# Notebook: a nanobody against a HicB family protein

P75 is the landmark of this site. It is a rigid, nonpolar loop residue of the target, a HicB family protein from the rotifer *Adineta steineri*, and it sits between V74 and F76. Around it lie more nonpolar residues (L14, F41, F42, V84) and a polar rim that includes N17, K18, N77 and D80.

Target sequence: MSFLNNRDISKISLKDNKYHIPFIYNTDEDGYYYGCYRDRFFDIRGCVQGETPEELLKQCYESFTLCMEGQKQVPFNVNDLENVVIFDIIECKTEEEEDLASDMEKAGKGFEEIIEALNR

The binder is a nanobody, a single antibody domain that reaches its target mainly through three variable loops, CDR1 to CDR3. Its residues are numbered sequentially along the chain, not by an antibody scheme.

Starting binder: EVQLVESGGGLVQAGGSLRLSCVASGIMSDNNLMAWYRQPPGNERDWVATIMNDTTQYADSVKGRFTVSRDNAKNTLYLQMNSLEPEDTATYYCWDGYRQIWGQGTLVTVSS

Predicted structure:
Amino acid sequence: MSFLNNRDISKISLKDNKYHIPFIYNTDEDGYYYGCYRDRFFDIRGCVQGETPEELLKQCYESFTLCMEGQKQVPFNVNDLENVVIFDIIECKTEEEEDLASDMEKAGKGFEEIIEALNR
Amino acid sequence: EVQLVESGGGLVQAGGSLRLSCVASGIMSDNNLMAWYRQPPGNERDWVATIMNDTTQYADSVKGRFTVSRDNAKNTLYLQMNSLEPEDTATYYCWDGYRQIWGQGTLVTVSS
């Protein structure tokens, strides 16, 4: 049961009957959006890009679905993730904000702490 | 110190029903993610159903036949299994995702 047995329980973020994952995004020099999420409880990550924030979010769900497919021990129905998973959006406007948010996420800080640090 | 104890397993004919119980020895959290898994003979443990507060999800193979629920006042997780098939034969395990602990399992055998 290795998939489930080494999870860091302090990374569980359940709110409003849903599973929350932080997603940090910015805009590149050509005006495209790009961002990365990392779920530390399941140790799943993905980086995505798109022309609109709505496309980014769709790509997040598709990316997370691909990471979870074929894993029989995942406690979610991968064909229904939008009903159980929410990506908490952390919009960055500069490279400095993106670096700060990323460093805090890597250090295990949660969504609320990161948003507070960005003065949002 | 928290233990999970499953019960309710047994031998049942195809088409029958069973209700499994999982009693926790400690108080469960409001934000607790709990689940049922099953391990068919000679196979790996597979996910069956999950409950997060009021939200439930089911593996496609059991959707419409199994219902997970819980009674926080009794610290008990339930799995109602209806329309059982021989393929449902397995040891069923309760999992507490918050505490990352398993119960000892309860055997369900579904005969033709």
């Amino acid at each position: 049961m290795s998939f489930l047995n080494n999870r860091d329980i302090s990374k569980i973020s359940l709110k409003d009957n849903k599973y929350h994952i932080p997603f940090i995004y910015n805009t590149d020099e050509d005006g495209y959006y790009y961002g990365c999420y990392r779920d530390r409880f399941f140790d799943i990550r993905g980086c995505v890009q798109g022309e609109t924030p709505e496309e980014l979010l769709k790509q997040c769900y598709e990316s997370f679905t691909l990471c979870m497919e074929g894993q029989k021990q995942v406690p979610f129905n991968v064909n229904d993730l939008e009903n159980v998973v929410i990506f908490d959006i952390i919009e960055c406007k500069t490279e400095e904000e993106e670096d700060l948010a990323s460093d805090m996420e890597k250090a295990g800080k949660g969504f609320e702490e990161i948003i507070e640090a960005l003065n949002r | 110190e928290v233990q999970l104890v499953e019960s309710g397993g047994g031998l049942v004919q195809a088409g029958g029903s069973l209700r499994l119980s999982c009693v926790a020895s400690g108080i469960m959290s409001d934000n607790n993610l709990m689940a049922w898994y099953r391990q068919p003979p000679g196979n790996e443990r597979d996910w069956v159903a999950t409950i997060m507060n009021d939200t439930t999800q089911y593996a496609d193979s059991v959707k419409g036949r199994f219902t997970v629920s819980r009674d926080n006042a009794k610290n008990t997780l339930y799995l109602q299994m209806n329309s059982l098939e021989p393929e449902d034969t397995a040891t069923y395990y309760c999992w507490d995702g918050y505490r990352q602990i398993w119960g000892q399992g309860t055997l369900v055998t579904v005969s033709s």

In the starting model, binder W47 lies against P75 and its neighbors, and the side chain of binder T50 hydrogen-bonds to P75's backbone. Binder Q57 reaches the backbones of N77 and D80, while binder W95 covers L4 and P75.

Everything here is computed, not measured: a model predicts each complex, and the binding changes come from scoring those predicted interfaces. Each round tests its mutations on the best design so far, called the parent.

## Round 1: N31->M and Y98->F

If N31->M and Y98->F were made, binding of this binder to the target would probably be untouched. The parent stays.

Position 31 is in CDR1, where the parent's asparagine rests on target L14; methionine makes no lasting contact. Position 98 is in CDR3. Tyrosine only grazes I9 and I12 there, while phenylalanine, which lacks the hydroxyl, settles on I12 and L14. One contact with L14 replaces another, which may be why the prediction hardly moves.

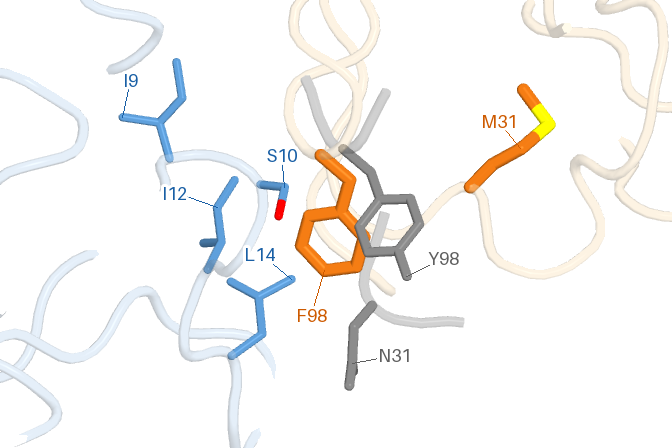
Y98->F and N31->M near target residues I9, S10, I12 and L14, with the old side chains gray, the new ones orange and the target blue. Only one of the repeated predictions is pictured each time, with dashes for its possible hydrogen bonds; the text goes by what most predictions agree on, which may be fewer bonds.

## Round 2: N31->T, Y58->V and W95->R

Predicted consequence of N31->T, Y58->V and W95->R: weakened binding. The parent stays.

In the parent, N31 touches L14, Y58 at the end of CDR2 makes a backbone hydrogen bond to N77, and W95 in CDR3 covers L4 and P75. The model can't place the triple mutant reliably, so its new contacts are unknown. A plausible reason for the loss is that W95->R swaps a broad aromatic ring for a positive charge beside nonpolar residues, but the three mutations can't be separated.

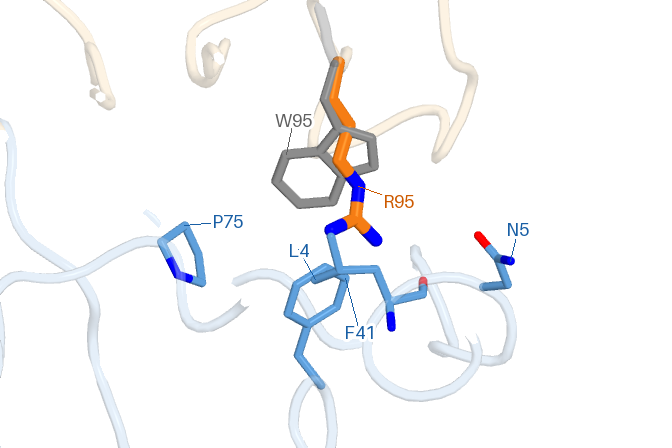
W95->R laid onto the parent's pose, near target residues L4, N5, F41 and P75.

## Round 3: Y58->L and Q100->N

Y58->L and Q100->N may render the binder, relative to the running best, more potent at binding the target, by this prediction. The pair is carried forward as the new parent.

L58 keeps the hydrogen bond to N77, as it can, because the binder's backbone makes it. In CDR3, the side chain of Q100 had hydrogen-bonded to the backbone of R7; the shorter N100 merely brushes L4, R7 and I9. Binder R45 also lets go of M1. On paper this interface has lost contacts, so they don't explain the gain.

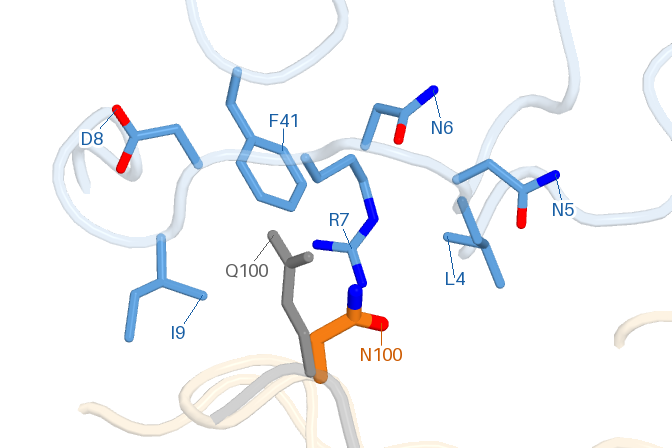
Q100->N near target residues L4, N5, N6, R7, D8, I9 and F41.

## Round 4: N31->L and N100->R

Logged N31->L and N100->R. Predicted affinity for the target: much worsened. The parent stays.

Both parent residues are light touches, N31 on L14 and N100 on L4, R7 and I9. The mutant has no dependable pose to compare. N100->R would bring a positive charge close to the target's own positive R7, and that repulsion may contribute. The share due to N31->L is unknown.

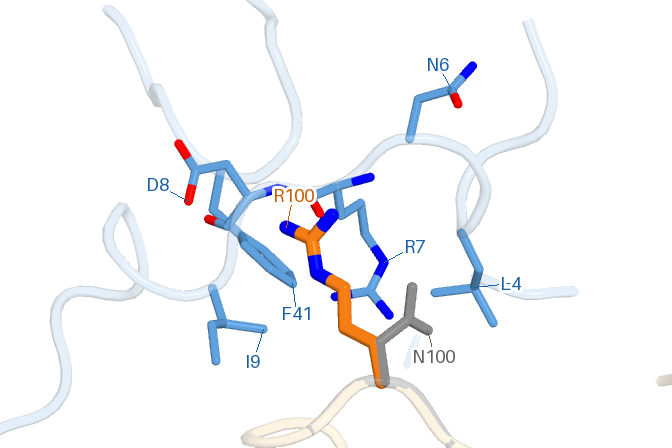
N100->R laid onto the parent's pose, near target residues L4, N6, R7, D8, I9 and F41.

## Round 5: M52->L and T55->N

Entry for M52->L and T55->N; relative to the running best, predicted binding improves. Both mutations join the parent.

These are CDR2 positions. M52 lies on L14, F76 and V84; L52 keeps L14 and turns to N17, K18 and Y19. T55 already hydrogen-bonds through its side chain to the backbone of N17, and N55 keeps that bond while adding one to the backbone of N83. Asparagine's amide offers more hydrogen-bonding capacity than threonine's hydroxyl, which may help. Elsewhere, N100 now rests on I9. The round doesn't divide the credit.

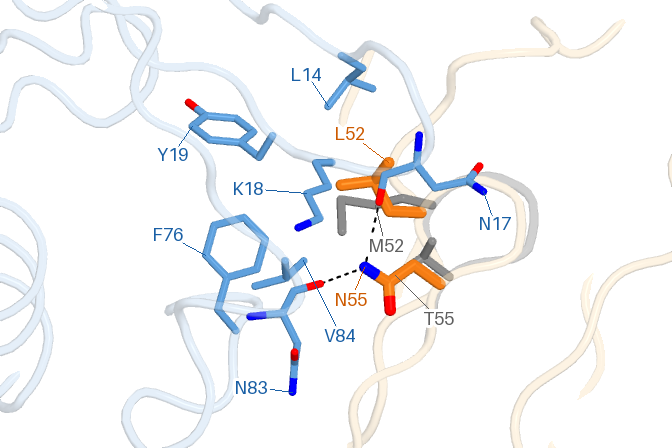
M52->L and T55->N near target residues L14, N17, K18, Y19, F76, N83 and V84.

## Round 6: T50->Y, L58->N and G97->I

If T50->Y, L58->N and G97->I were made, binding of this binder to the target would probably be badly compromised. The parent stays.

T50, in CDR2, hydrogen-bonds through its side chain to the backbone of P75. L58 holds N77 through its backbone, and G97 in CDR3 skims I9, I12 and F41. No trustworthy pose emerges for the mutant. Tyrosine is far larger than threonine and may not fit beside P75, though either of the other mutations could also be at fault.

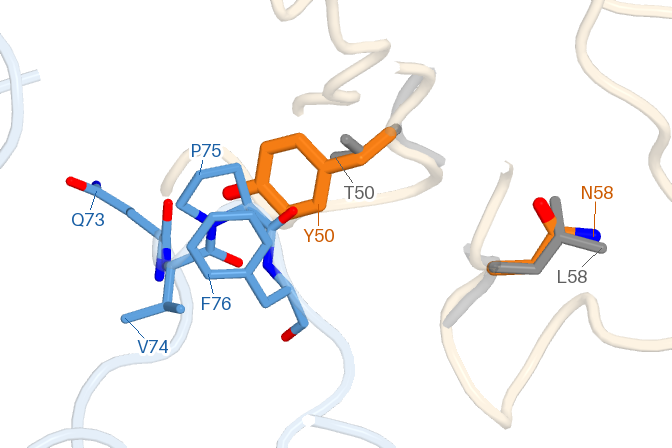
T50->Y and L58->N laid onto the parent's pose, near target residues Q73, V74, P75 and F76.

## Round 7: L52->P, D54->L and N55->P

Predicted consequence of L52->P, D54->L and N55->P: weakened binding. The parent stays.

All three lie in CDR2. P52 loses every contact L52 had with L14, N17, K18 and Y19. P55 gives up both hydrogen bonds and only grazes N17, K18 and N83. L54, like D54, stays at the margin. The pose shifts: binder E44 gains a hydrogen bond to Q73 and W95 reaches I9, but Y37 leaves L4 and Q57 loses some of its hold. Proline's side chain can't hydrogen-bond, which probably accounts for part of the loss.

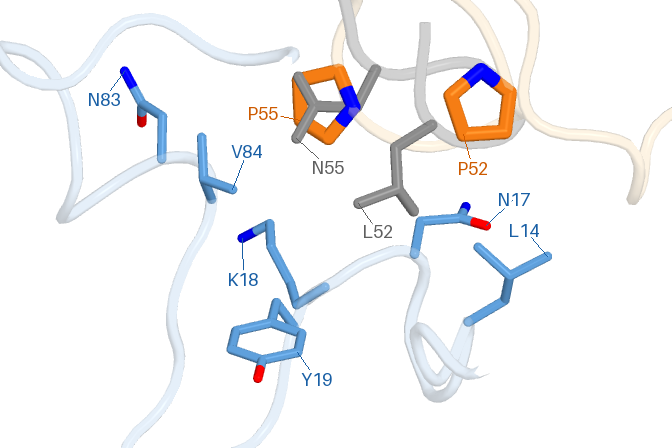
L52->P and N55->P near target residues L14, N17, K18, Y19, N83 and V84.

## Round 8: L52->V and W95->V

L52->V and W95->V may render the binder, relative to the running best, far less potent at binding the target, the model predicts. The parent stays.

V52 still touches N17, K18 and Y19 but no longer L14. V95 keeps F41 and loses L4 and P75. The binder shifts, with N31 now meeting H20 and L33 meeting Y19, while W47 loses its backbone pairing with K72. Both replacements are smaller, so they probably cover less of the nonpolar surface. Which one costs more is unresolved.

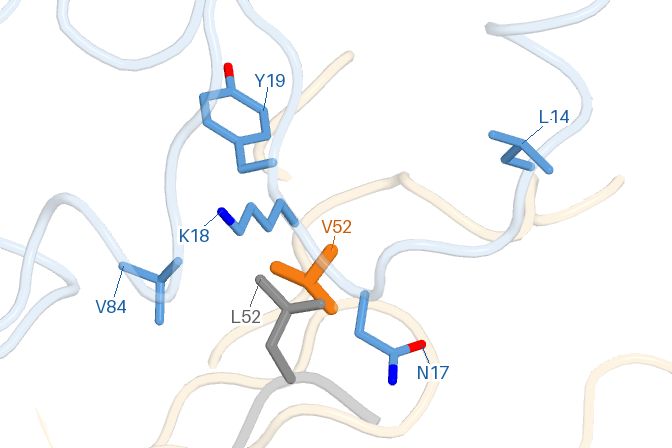
L52->V near target residues L14, N17, K18, Y19 and V84.

## Round 9: Q57->R and Y98->M

Logged Q57->R and Y98->M. Predicted affinity for the target: much worsened. The parent stays.

Q57 is a busy CDR2 residue: its side chain hydrogen-bonds to the backbones of N77 and D80 and lies against N77 and V84. Y98 makes only glancing contact with I9 and I12. The mutant's pose is too uncertain to read. Arginine is longer than glutamine and charged, so it may not fit the same spot, but Y98->M can't be excluded as a cause.

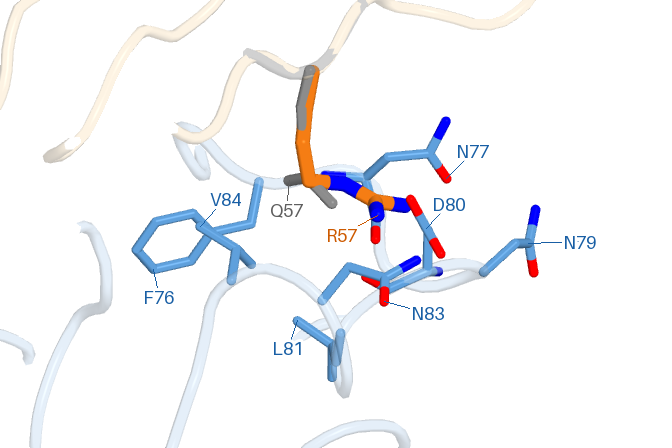
Q57->R laid onto the parent's pose, near target residues F76, N77, N79, D80, L81, N83 and V84.

## Round 10: W95->Y and R99->P

Entry for W95->Y and R99->P; relative to the running best, predicted binding deteriorates. The parent stays.

Y95 holds on to L4 but gives up F41 and P75. R99, also in CDR3, had just reached I9, and P99 reaches nothing steadily. L52 loses its contacts with N17 and K18 too. Tyrosine is aromatic like tryptophan but smaller, which fits the reduced coverage.

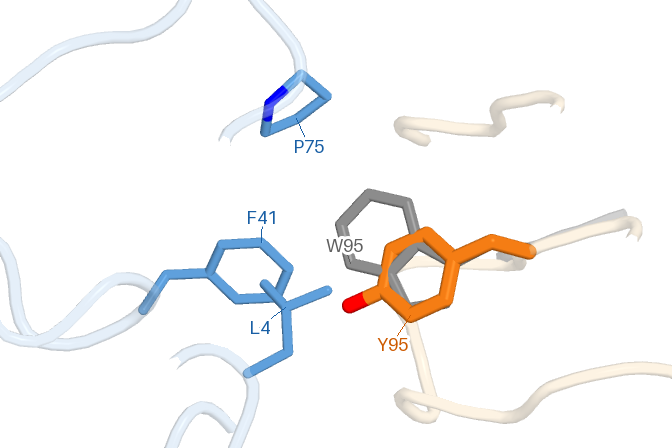
W95->Y near target residues L4, F41 and P75.

## Round 11: T50->Y, N55->L and R99->V

If T50->Y, N55->L and R99->V were made, binding of this binder to the target would probably be severely compromised. The parent stays.

T50 and N55 both hydrogen-bond through their side chains to target backbone, T50 at P75 and N55 at N17 and N83. R99 contributes little. The model again offers no reliable pose. Leucine's side chain can't form hydrogen bonds, so N55->L would forfeit two of them, a likely part of the cost. T50->Y has now appeared in two losing rounds, never alone.

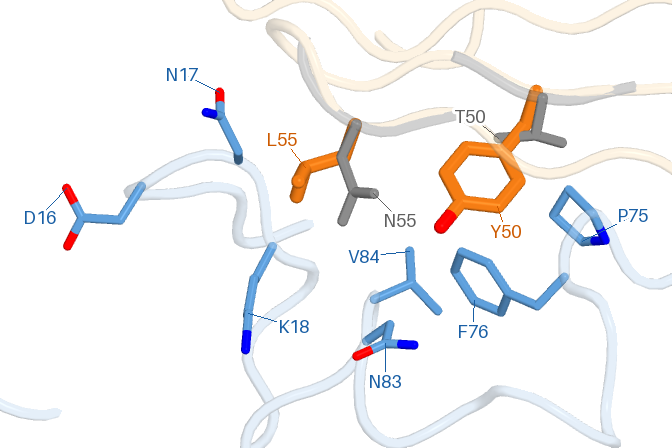
N55->L and T50->Y laid onto the parent's pose, near target residues D16, N17, K18, P75, F76, N83 and V84.

## Round 12: L52->F and L58->P

Predicted consequence of L52->F and L58->P: greatly weakened binding. The parent stays.

F52 leaves L14, N17, K18 and Y19 and meets only V84. P58 keeps the backbone hydrogen bond to N77, so that contact doesn't explain the drop. Q57 gains F76, and N100 loses I9. Phenylalanine is bulkier than leucine and may not fit where leucine did.

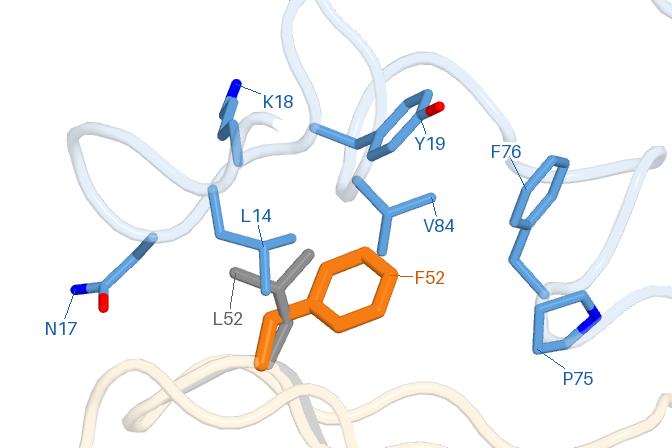
L52->F near target residues L14, N17, K18, Y19, P75, F76 and V84.

## Round 13: N31->S, Y98->E and N100->Q

N31->S, Y98->E and N100->Q may render the binder, relative to the running best, more potent at binding the target, by this prediction. All three are carried into the new parent.

The clearest change is in CDR3. Y98 grazed I9 and I12; E98 forms a salt bridge with K11, hydrogen-bonds to the backbone of I12 and lies against K11, I12 and F41. S31 and Q100 make no steady contact. N32 now meets L14, L33 meets F42, and the side chain of W47 hydrogen-bonds to P75's backbone, while Y37 loses L4. Glutamate's negative charge suits the positive K11, a likely contributor, though the round doesn't isolate it.

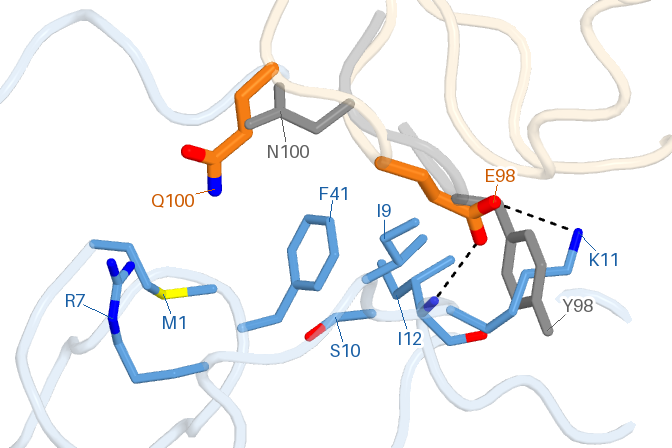
Y98->E and N100->Q near target residues M1, R7, I9, S10, K11, I12 and F41.

## Round 14: L52->F and E98->Y

Logged L52->F and E98->Y. Predicted affinity for the target: much worsened. The parent stays.

In this parent, L52 lies on I12, L14, K18 and V84; F52 touches F76 and V84 instead. Y98 finds no steady partner, so the salt bridge with K11 is gone. The pose moves, and N53 and W47 lose hydrogen bonds to N17 and to P75's backbone. Tyrosine carries no negative charge to pair with K11, which may explain part of the fall.

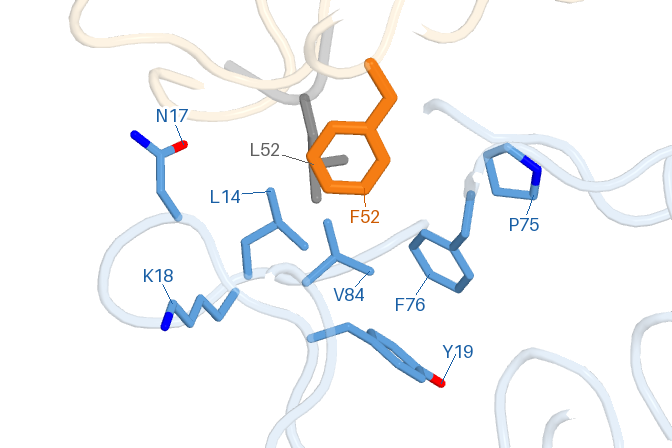
L52->F near target residues L14, N17, K18, Y19, P75, F76 and V84.

## Round 15: L33->H, L52->P and D54->Q

Entry for L33->H, L52->P and D54->Q; relative to the running best, predicted binding deteriorates sharply. The parent stays.

L33, in CDR1, nestles among I12, F41, F42 and P75. L52 covers I12, L14, K18 and V84, and D54 barely reaches N17. The mutant's pose can't be trusted. Histidine is more polar than leucine and probably suits that nonpolar cluster poorly, but L52->P may matter as much.

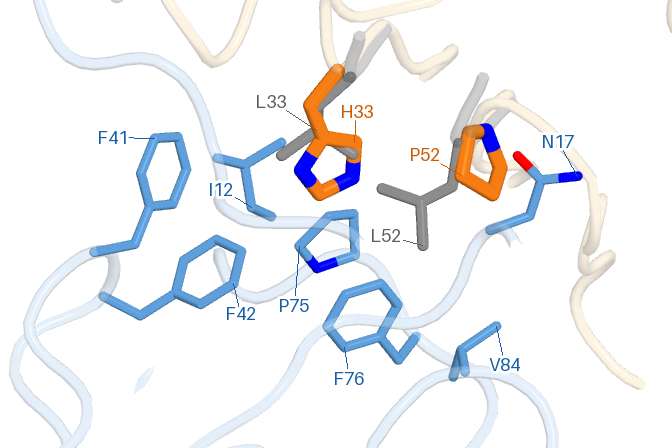
L52->P and L33->H laid onto the parent's pose, near target residues I12, N17, F41, F42, P75, F76 and V84.

## Round 16: L52->S, N53->G and G97->V

If L52->S, N53->G and G97->V were made, binding of this binder to the target would probably be strongly compromised. The parent stays.

S52 gains a hydrogen bond to the backbone of N17 but leaves I12, L14, K18 and V84. G53, with no side chain to offer, loses N53's hydrogen bond to N17. V97 gains F41. The pose shifts, and L33 leaves I12 and F41. Small, polar serine probably can't replace leucine's nonpolar coverage.

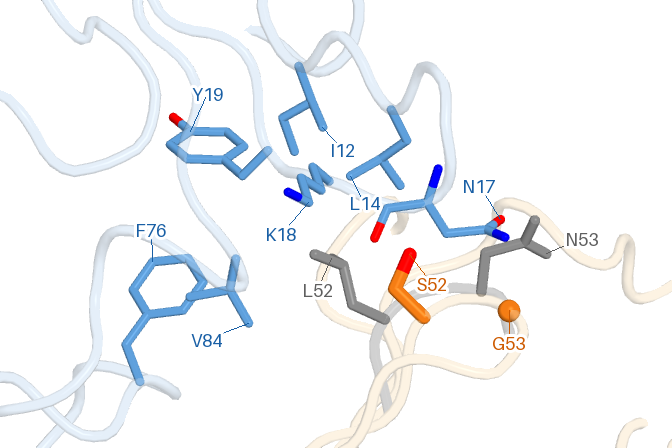
L52->S and N53->G near target residues I12, L14, N17, K18, Y19, F76 and V84.

## Round 17: N32->T and L33->T

Predicted consequence of N32->T and L33->T: greatly weakened binding. The parent stays.

Both are in CDR1. T32 loses N32's contact with L14. T33 takes up L14 but abandons I12, F41, F42 and P75. As the pose shifts, E44 gains a hydrogen bond to Q73, while N53 loses its bond to N17 and W47 its bond to P75's backbone. Threonine is smaller and more polar than leucine, so it probably covers the phenylalanines less well.

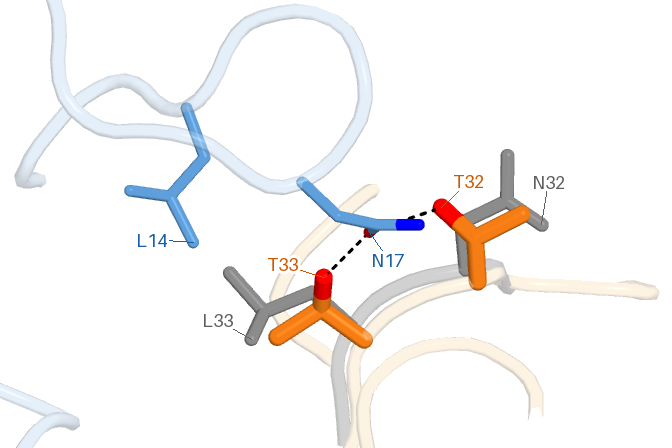
L33->T and N32->T, with the old binder laid onto the new pose, near target residues L14 and N17.

## The best design

The best design is the parent set in round 13. Compared with the start it carries N31->S, M52->L, T55->N, Y58->L and Y98->E; position 100 is glutamine again. It is predicted to bind far better than the starting binder, and its modelled interface is held with moderate confidence.

Final binder: EVQLVESGGGLVQAGGSLRLSCVASGIMSDSNLMAWYRQPPGNERDWVATILNDNTQLADSVKGRFTVSRDNAKNTLYLQMNSLEPEDTATYYCWDGERQIWGQGTLVTVSS

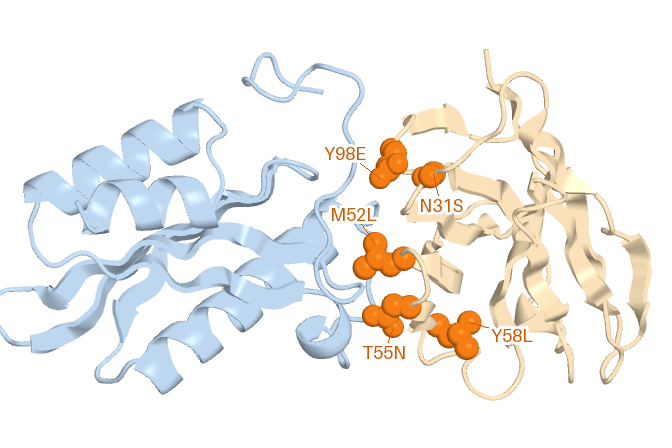
The whole final complex, with the target pale blue, the binder pale orange and the side chains that differ from the start as orange spheres.

## What this target wants from a binder

The predictions favor a nonpolar core with polar contacts around it. Nearly every round mixed mutations, so these are leanings, not proofs.

For the core, they favor leucine at 52: proline, valine, phenylalanine and serine all appear only in losing rounds, and methionine was there before an improving one. Leucine at 33 fills the pocket of I12, F41, F42 and P75, where histidine and threonine both accompany large losses. Tryptophan at 95 looks worth keeping, since arginine, valine and tyrosine all coincide with weaker predictions.

For the polar contacts, asparagine at 55 and glutamine at 57 supply hydrogen bonds to target backbone, as does the small threonine at 50. Asparagine at 53 bonds to N17. Replacements at all four sit in losing rounds, apart from the T55->N step itself. Glutamate at 98 gives K11 an opposite charge; phenylalanine there made no difference.

Position 58 holds N77 through its backbone, and leucine is the favored side chain, for reasons the contacts don't show. Position 31 asks for little, and position 100 accepts asparagine or glutamine.

What to avoid, on this evidence: bulk at 50, proline in the middle of CDR2, side chains added at G97, and positive charge at 95 or 100.